Q: A tryptophan on one of the target's helices lies beside a short run of strand, and a helical binder rests across both. The target is a putative restriction endonuclease domain-containing protein from Gammaproteobacteria.

Target sequence: MSVAAEKMHISEADYLEWESRAKDKHEYIAGEIFAMAGASERHNRIAGNLFFHLRLATRGHSCRVFMADMKLRVAMHRSYYYPDVMLVCDDSDQHPIYKTAPCFIAEVLSPSTANIDQREKWLHYRDIPSLRYYLLVDADHLNARLLTRAGKDRWTEQHLDREDIVEIACGDAHLTLGLDDLYEDTGLLI

Starting minibinder, 66 residues: RRRRDPEQRLINLQAFLWIALKRLEAALSSPDAGSPAGIEEIEEILEQILAILAAIEEFRRRHPRR

How do they meet?

A: Mostly through the binder's first helix, which covers that tryptophan, target W18, along with target I10, I33 and F34, and offers basic side chains to target D14 and E17. All structures and binding changes here are computed predictions, with nothing measured. Each mutant is compared with the incumbent, the best design so far.

Q: Binder A15 rests against target W18. Consider A15V. Does it raise, lower, or preserve predicted binding?

A: Raises it. Valine reaches target I10 and I33 as well as W18, and binder K22 gains a salt bridge to target D14. The branched side chain probably fills hydrophobic space that alanine leaves empty. This mutant becomes the incumbent.

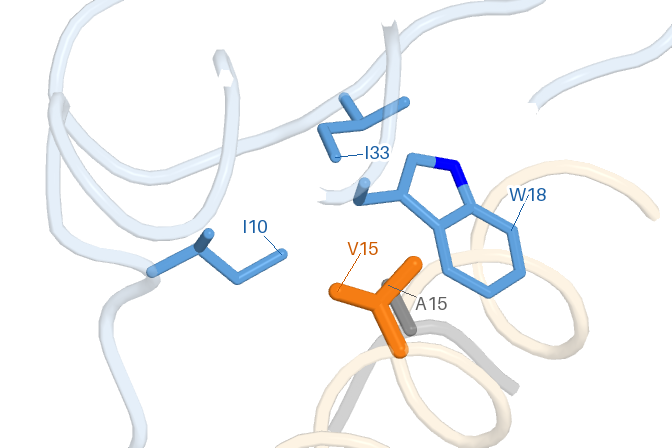
A15V with target I10, W18 and I33; in the close-ups, the old side chain is gray, the new one orange and target residues blue. Only one of the repeated predictions is pictured each time, with dashes for its possible hydrogen bonds; only those that persist from model to model count as bonds in the text.

Q: Binder Q8 lies on target F34 and hydrogen-bonds to the A35 backbone, while V15 sits among target I10, W18 and I33. Is Q8N/V15R a gain, a loss, or neutral?

A: A large predicted loss, with no reliable placement of the binder. Arginine may be too long and charged for that hydrophobic space, and asparagine too short to reach the backbone.

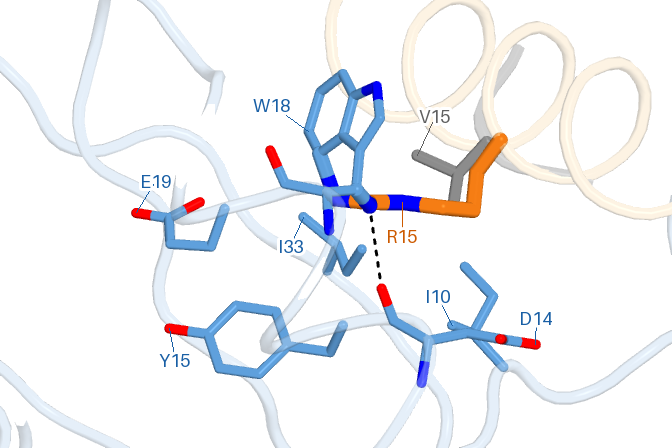
V15R with target I10, D14, Y15, W18, E19 and I33.

Q: Binder S29 has no consistent contact with the target. Would S29N be a step backward?

A: No, more like standing still in the model. Asparagine also stays clear of the target, so this polar exchange appears irrelevant to the interface.

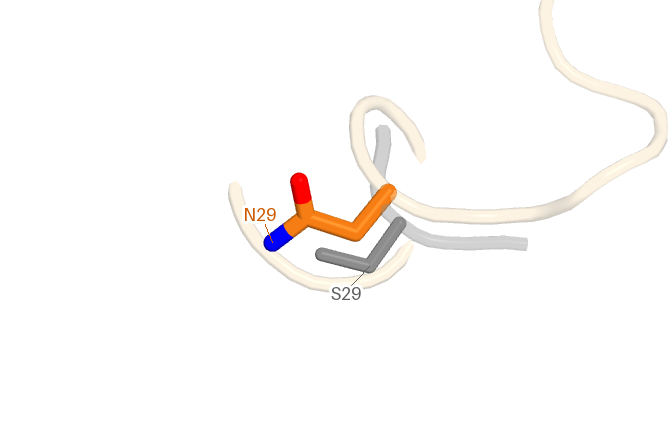
S29N, with no target residue close enough to draw.

Q: R4, in the binder's opening loop, grazes target F34. What does R4Y do to binding?

A: It is predicted to preserve it. Tyrosine finds no lasting partner, and arginine probably had little to lose.

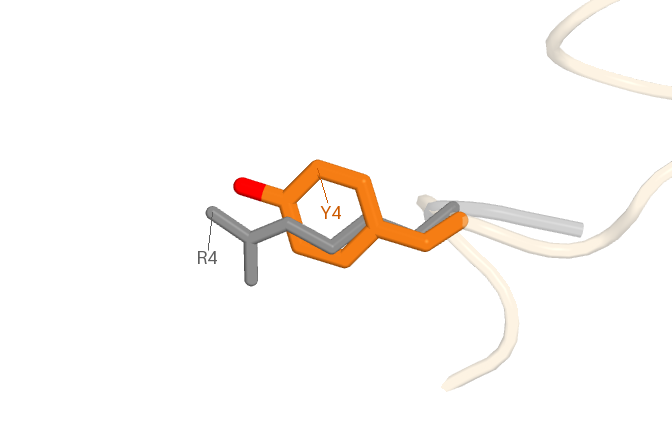
R4Y, with no target residue near enough to show.

Q: Binder L13 is off the interface, and K22 forms salt bridges with target D14 and E17. How would you label L13Q/K22Y?

A: A large computed loss. Neither new residue engages the target, and binder I19 slips off target I10. Removing the positive charge beside two carboxylates is the likelier cause, though losing leucine could also unsettle the binder's fold.

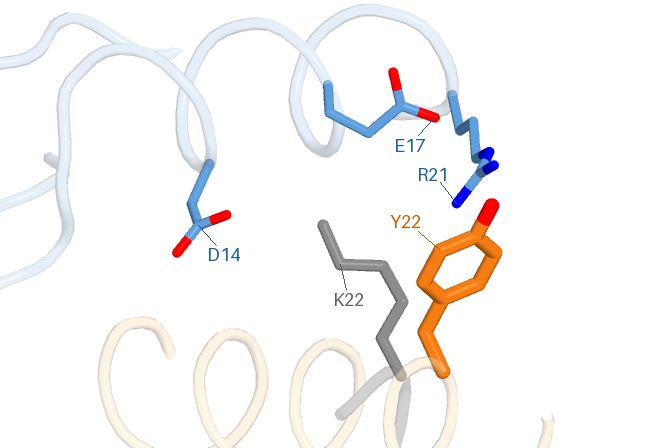
K22Y with target D14, E17 and R21.

Q: Binder R3 lies against target F34 and D117 and pairs with E120; A51, on the second helix, brushes target M1. Is R3V/A51V a setback?

A: No, predicted binding holds about level. V3 only skims target E32 and F34, V51 has no stable contact, and binder R2 settles against target I29. The salt bridge from R3 seems dispensable.

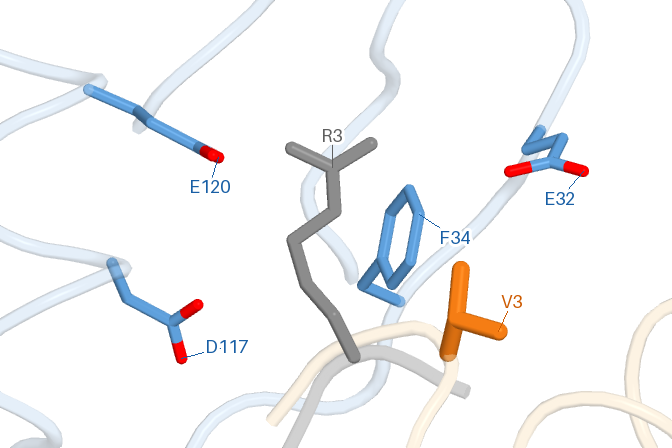
R3V with target E32, F34, D117 and E120.

Q: Binder R1 lightly touches target A35, S112 and D117, and R3 has those same contacts with F34, D117 and E120. Does R1K/R3K raise, lower, or preserve binding?

A: Preserves it, by prediction. Both lysines keep the charge but neither holds on to the target, again suggesting that these loop positions contribute little.

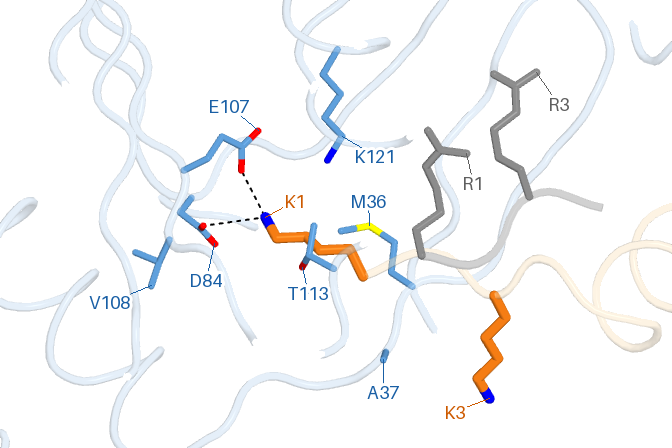
R1K and R3K with target M36, A37, D84, E107, V108, T113 and K121.

Q: Binder R4 grazes target F34, F16 covers target M8, H9 and I10, and Q48 just reaches M8. Gain, loss, or neutral for R4L/F16K/Q48L?

A: A predicted gain. L4 lies on target E32 and F34. K16 still leans on M8 and I10 and adds hydrogen bonds to the backbone of A5 and M8. L48 meets A4 and M8, while binder I19 picks up M8 and binder I52 picks up A5.

Lysine plausibly suits this spot because its carbon chain can pack while its amine reaches backbone carbonyls, and the leucines add nonpolar surface. No single edit can claim the credit, and all three enter the incumbent.

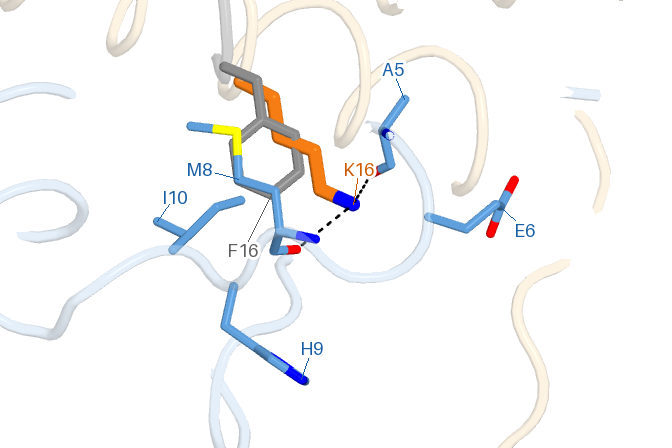
F16K with target A5, E6, M8, H9 and I10.

Q: In this incumbent, binder R2 lies on target F34 and pairs with D117 and E120. V15 fills its hydrophobic space, and the binder's own W18 rests on target E17 and W18. Would R2Y/V15K/W18V be a step backward?

A: Yes, modelled binding worsens, and the binder docks differently. Y2 and V18 lose hold of the target, while K15 lies on target E32 and F34, forming a salt bridge with E32. Lysine may be escaping a nonpolar site, but any of the edits could drive the move.

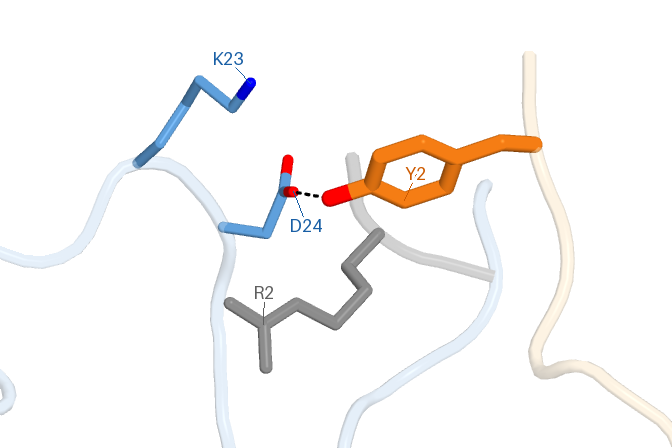
R2Y with target K23 and D24, the old binder laid onto the new pose.

Q: Binder I19 contacts target M8, I10 and D14, and I52 contacts target A5. Consider I19V/I52L. Which way does binding go?

A: It stays about the same in the prediction. V19 gives up I10 but keeps M8 and D14, and L52 still meets A5. Both positions seem to tolerate a similar aliphatic side chain.

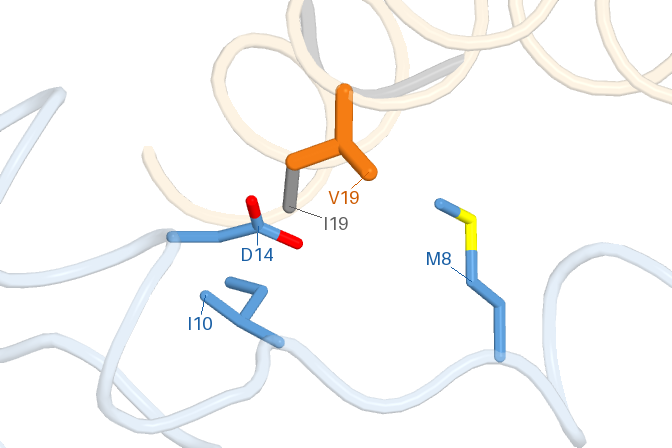
I19V with target M8, I10 and D14.

Q: Binder V15 touches target I10, W18 and I33, and R23 is at the fringe of target M8. What label does V15W/R23Q get?

A: Loss, and a large one in the model. W15 spreads onto target Y15, E19 and H26, and Q23 touches nothing steadily. Binder I19 gains target W18, but binder W18 leaves target E17, and the salt bridges from binder R2 to E120 and K22 to D14 disappear. The bulky ring probably displaces its neighbours despite touching more of the target itself.

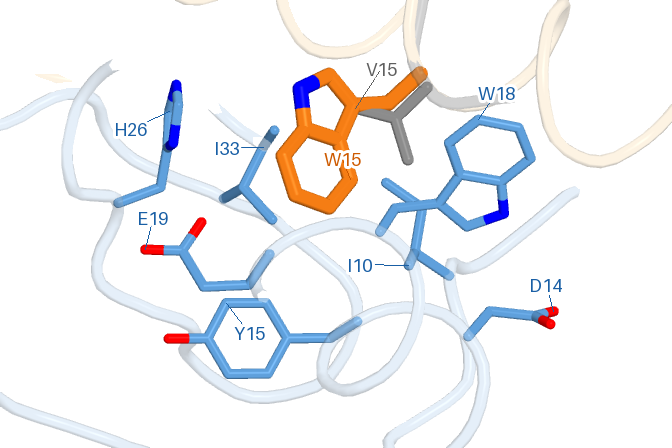
V15W with target I10, D14, Y15, W18, E19, H26 and I33.

Q: Binder W18 rests on target E17 and W18. Is W18D alone a step back?

A: Yes, predicted binding weakens. Aspartate still touches target W18 and pairs with target R21, and binder R23 finds D14. However, binder K22 loses D14 and R2 loses E120. The new charge pairs apparently cannot make up for those and for the broad aromatic surface.

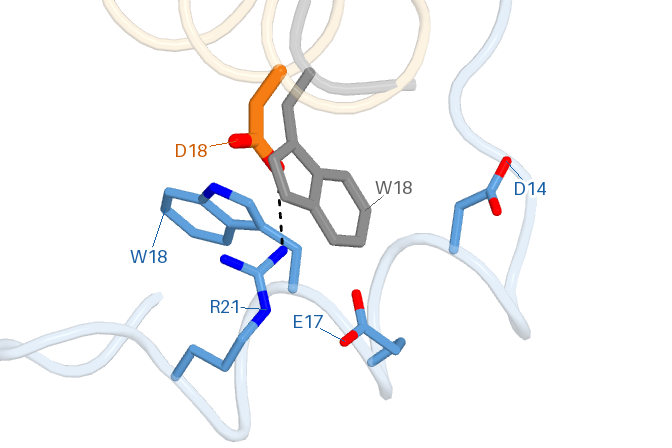
W18D with target D14, E17, W18 and R21.

Q: Binder V15 sits among target I10, W18 and I33, and L48 against target A4 and M8. Does V15W/L48V raise, lower, or preserve binding?

A: Lowers it sharply, the model says, and the binder shifts. W15 contacts target Y15, W18, E19, H26 and I33 but misses I10, while V48 keeps only M8. Binder K22 leaves target D14 and ends up near the like-charged R21. With a different companion edit and a similar result, crowding by tryptophan is the common suspect.

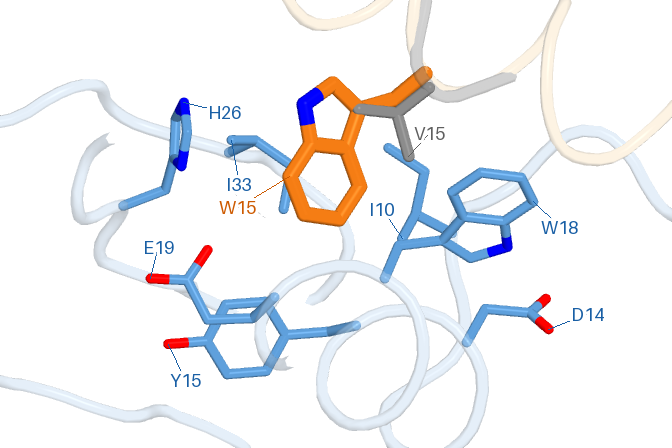
V15W with target I10, D14, Y15, W18, E19, H26 and I33.

Q: Binder N12 lies against target I33 and hydrogen-bonds to its backbone; L48 meets target A4 and M8. Is N12V/L48F a gain, a loss, or neutral?

A: A large predicted loss. V12 only brushes target E32 and I33, and its side chain cannot hydrogen-bond. Binder Q8 takes up the I33 backbone but stops packing on A35. F48 has no settled contact, and binder I52 loses target A5. Both helices seem to lose their footing, so the blame cannot be assigned.

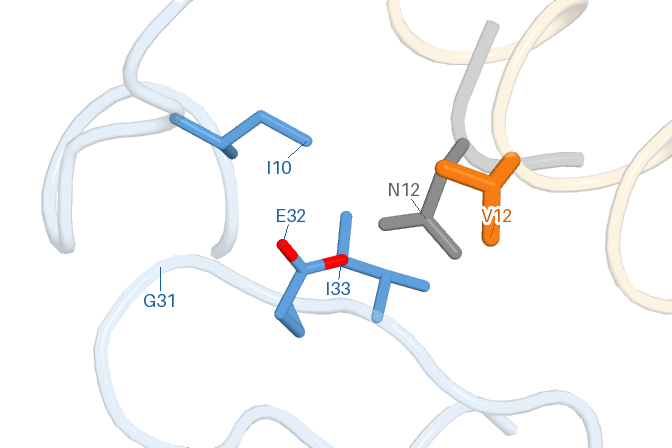
N12V with target I10, G31, E32 and I33.

Q: Binder Q8 lies on target F34 and A35, bonding to the A35 backbone, and I45 is away from the target. Would Q8E/I45L be a step backward?

A: No, a predicted step forward, and both edits join the incumbent. E8 keeps glutamine's contacts, and L45 remains off the interface. Binder I11 gains target W18, while binder R2 trades its E120 salt bridge for a hydrogen bond from its own backbone to E120 and another to the A35 backbone. Glutamate might help position that arginine-rich loop, but the edited residues' own contacts do not explain the gain.

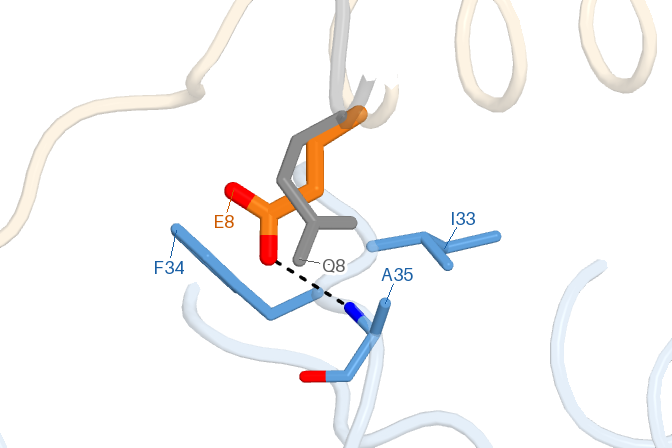
Q8E with target I33, F34 and A35.

Q: Binder S29 is clear of the target, and I52 touches target A5. What happens to binding with S29N/I52L?

A: It is expected to be preserved. N29 stays clear and L52 keeps A5, consistent with the earlier mutants carrying these edits.

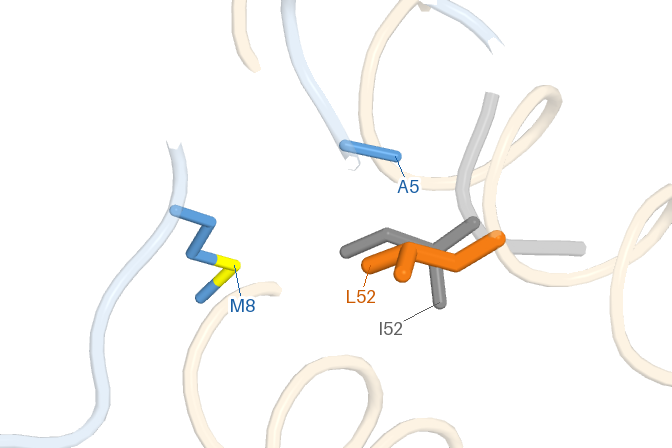
I52L with target A5 and M8.

Q: Binder I11 rests on target W18 and H26, V15 on I10, W18 and I33, and K22 pairs with D14 and E17. How do you label I11V/V15A/K22E?

A: A large computed loss. V11 makes only glancing contacts, and A15 keeps just target W18. E22 turns to target R21, and binder R2 loses its links to target E27, A35 and E120. Smaller side chains probably hollow out the hydrophobic centre, while the reversed charge forfeits the acidic partners. Only valine's advantage at position 15 has been isolated.

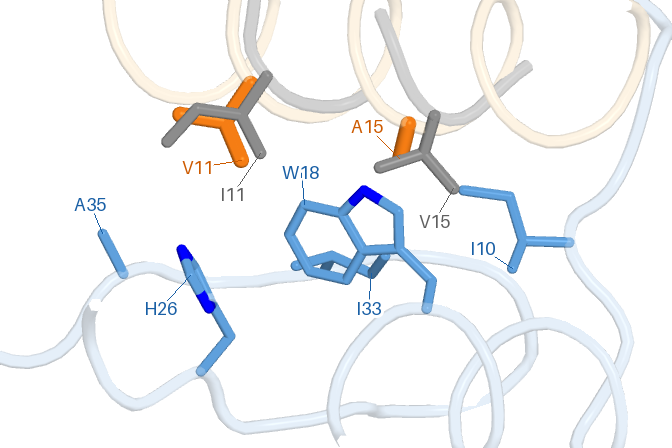
V15A and I11V with target I10, W18, H26, I33 and A35.

Q: Binder R2 pairs with target E27 and D117 and also engages F34, A35 and E120. I11 lies on target W18 and H26, and I19 on M8, I10 and D14. Is R2L/I11F/I19Y a setback?

A: Yes, predicted binding is far worse, and no dependable pose emerges. Leucine cannot replace the salt bridges, and the aromatic rings may overfill the interface, though their effects cannot be separated.

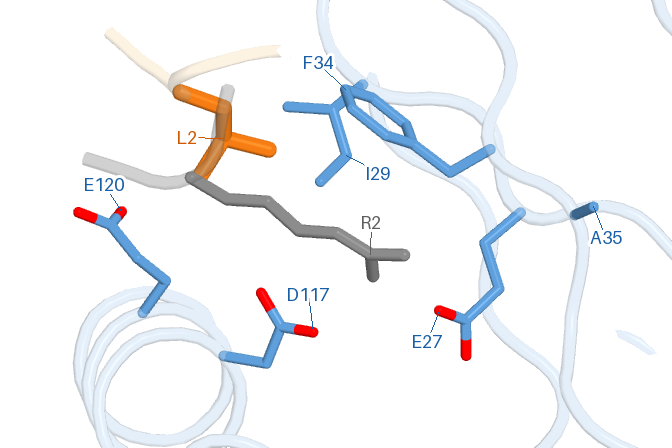
R2L with target E27, I29, F34, A35, D117 and E120.

Q: Which design is best overall?

A: The one carrying R4L/Q8E/A15V/F16K/I45L/Q48L. It is predicted to bind far better than the start, with a confidently modelled interface.

Final sequence: RRRLDPEERLINLQVKLWIALKRLEAALSSPDAGSPAGIEEIEELLELILAILAAIEEFRRRHPRR

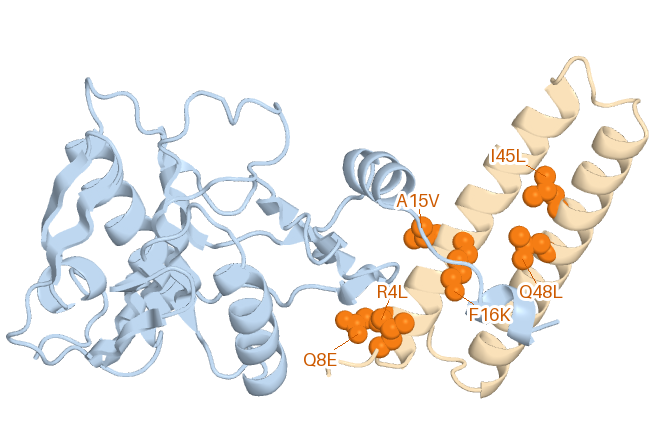
The whole final complex, with the target pale blue, the binder pale orange and side chains that differ from the start as orange spheres.

Q: What does this target want from a binder?

A: The predictions favor a snug hydrophobic centre around target I10, W18 and I33: valine at binder position 15, flanked by tryptophan at 18 and aliphatic residues at 11 and 19. Around it, they favor binder E8 and N12 bonding to the backbone of target A35 and I33, and binder K16 to that of A5 and M8. Positive charge appears useful at binder 22, facing target D14 and E17, and at binder 2, facing E27 and D117. Leucines at binder 4 and 48, with isoleucine or leucine at 52, cover the edges. Binder positions 1, 3 and 29 look tolerant.

The predictions argue against alanine at binder 15 and aspartate at 18. Less certainly, since these edits come in combinations, they discourage bulky or charged residues at 15, aromatics at 11, 19 or 48, and giving up the hydrogen bond at 12 or the positive charge at 2 or 22.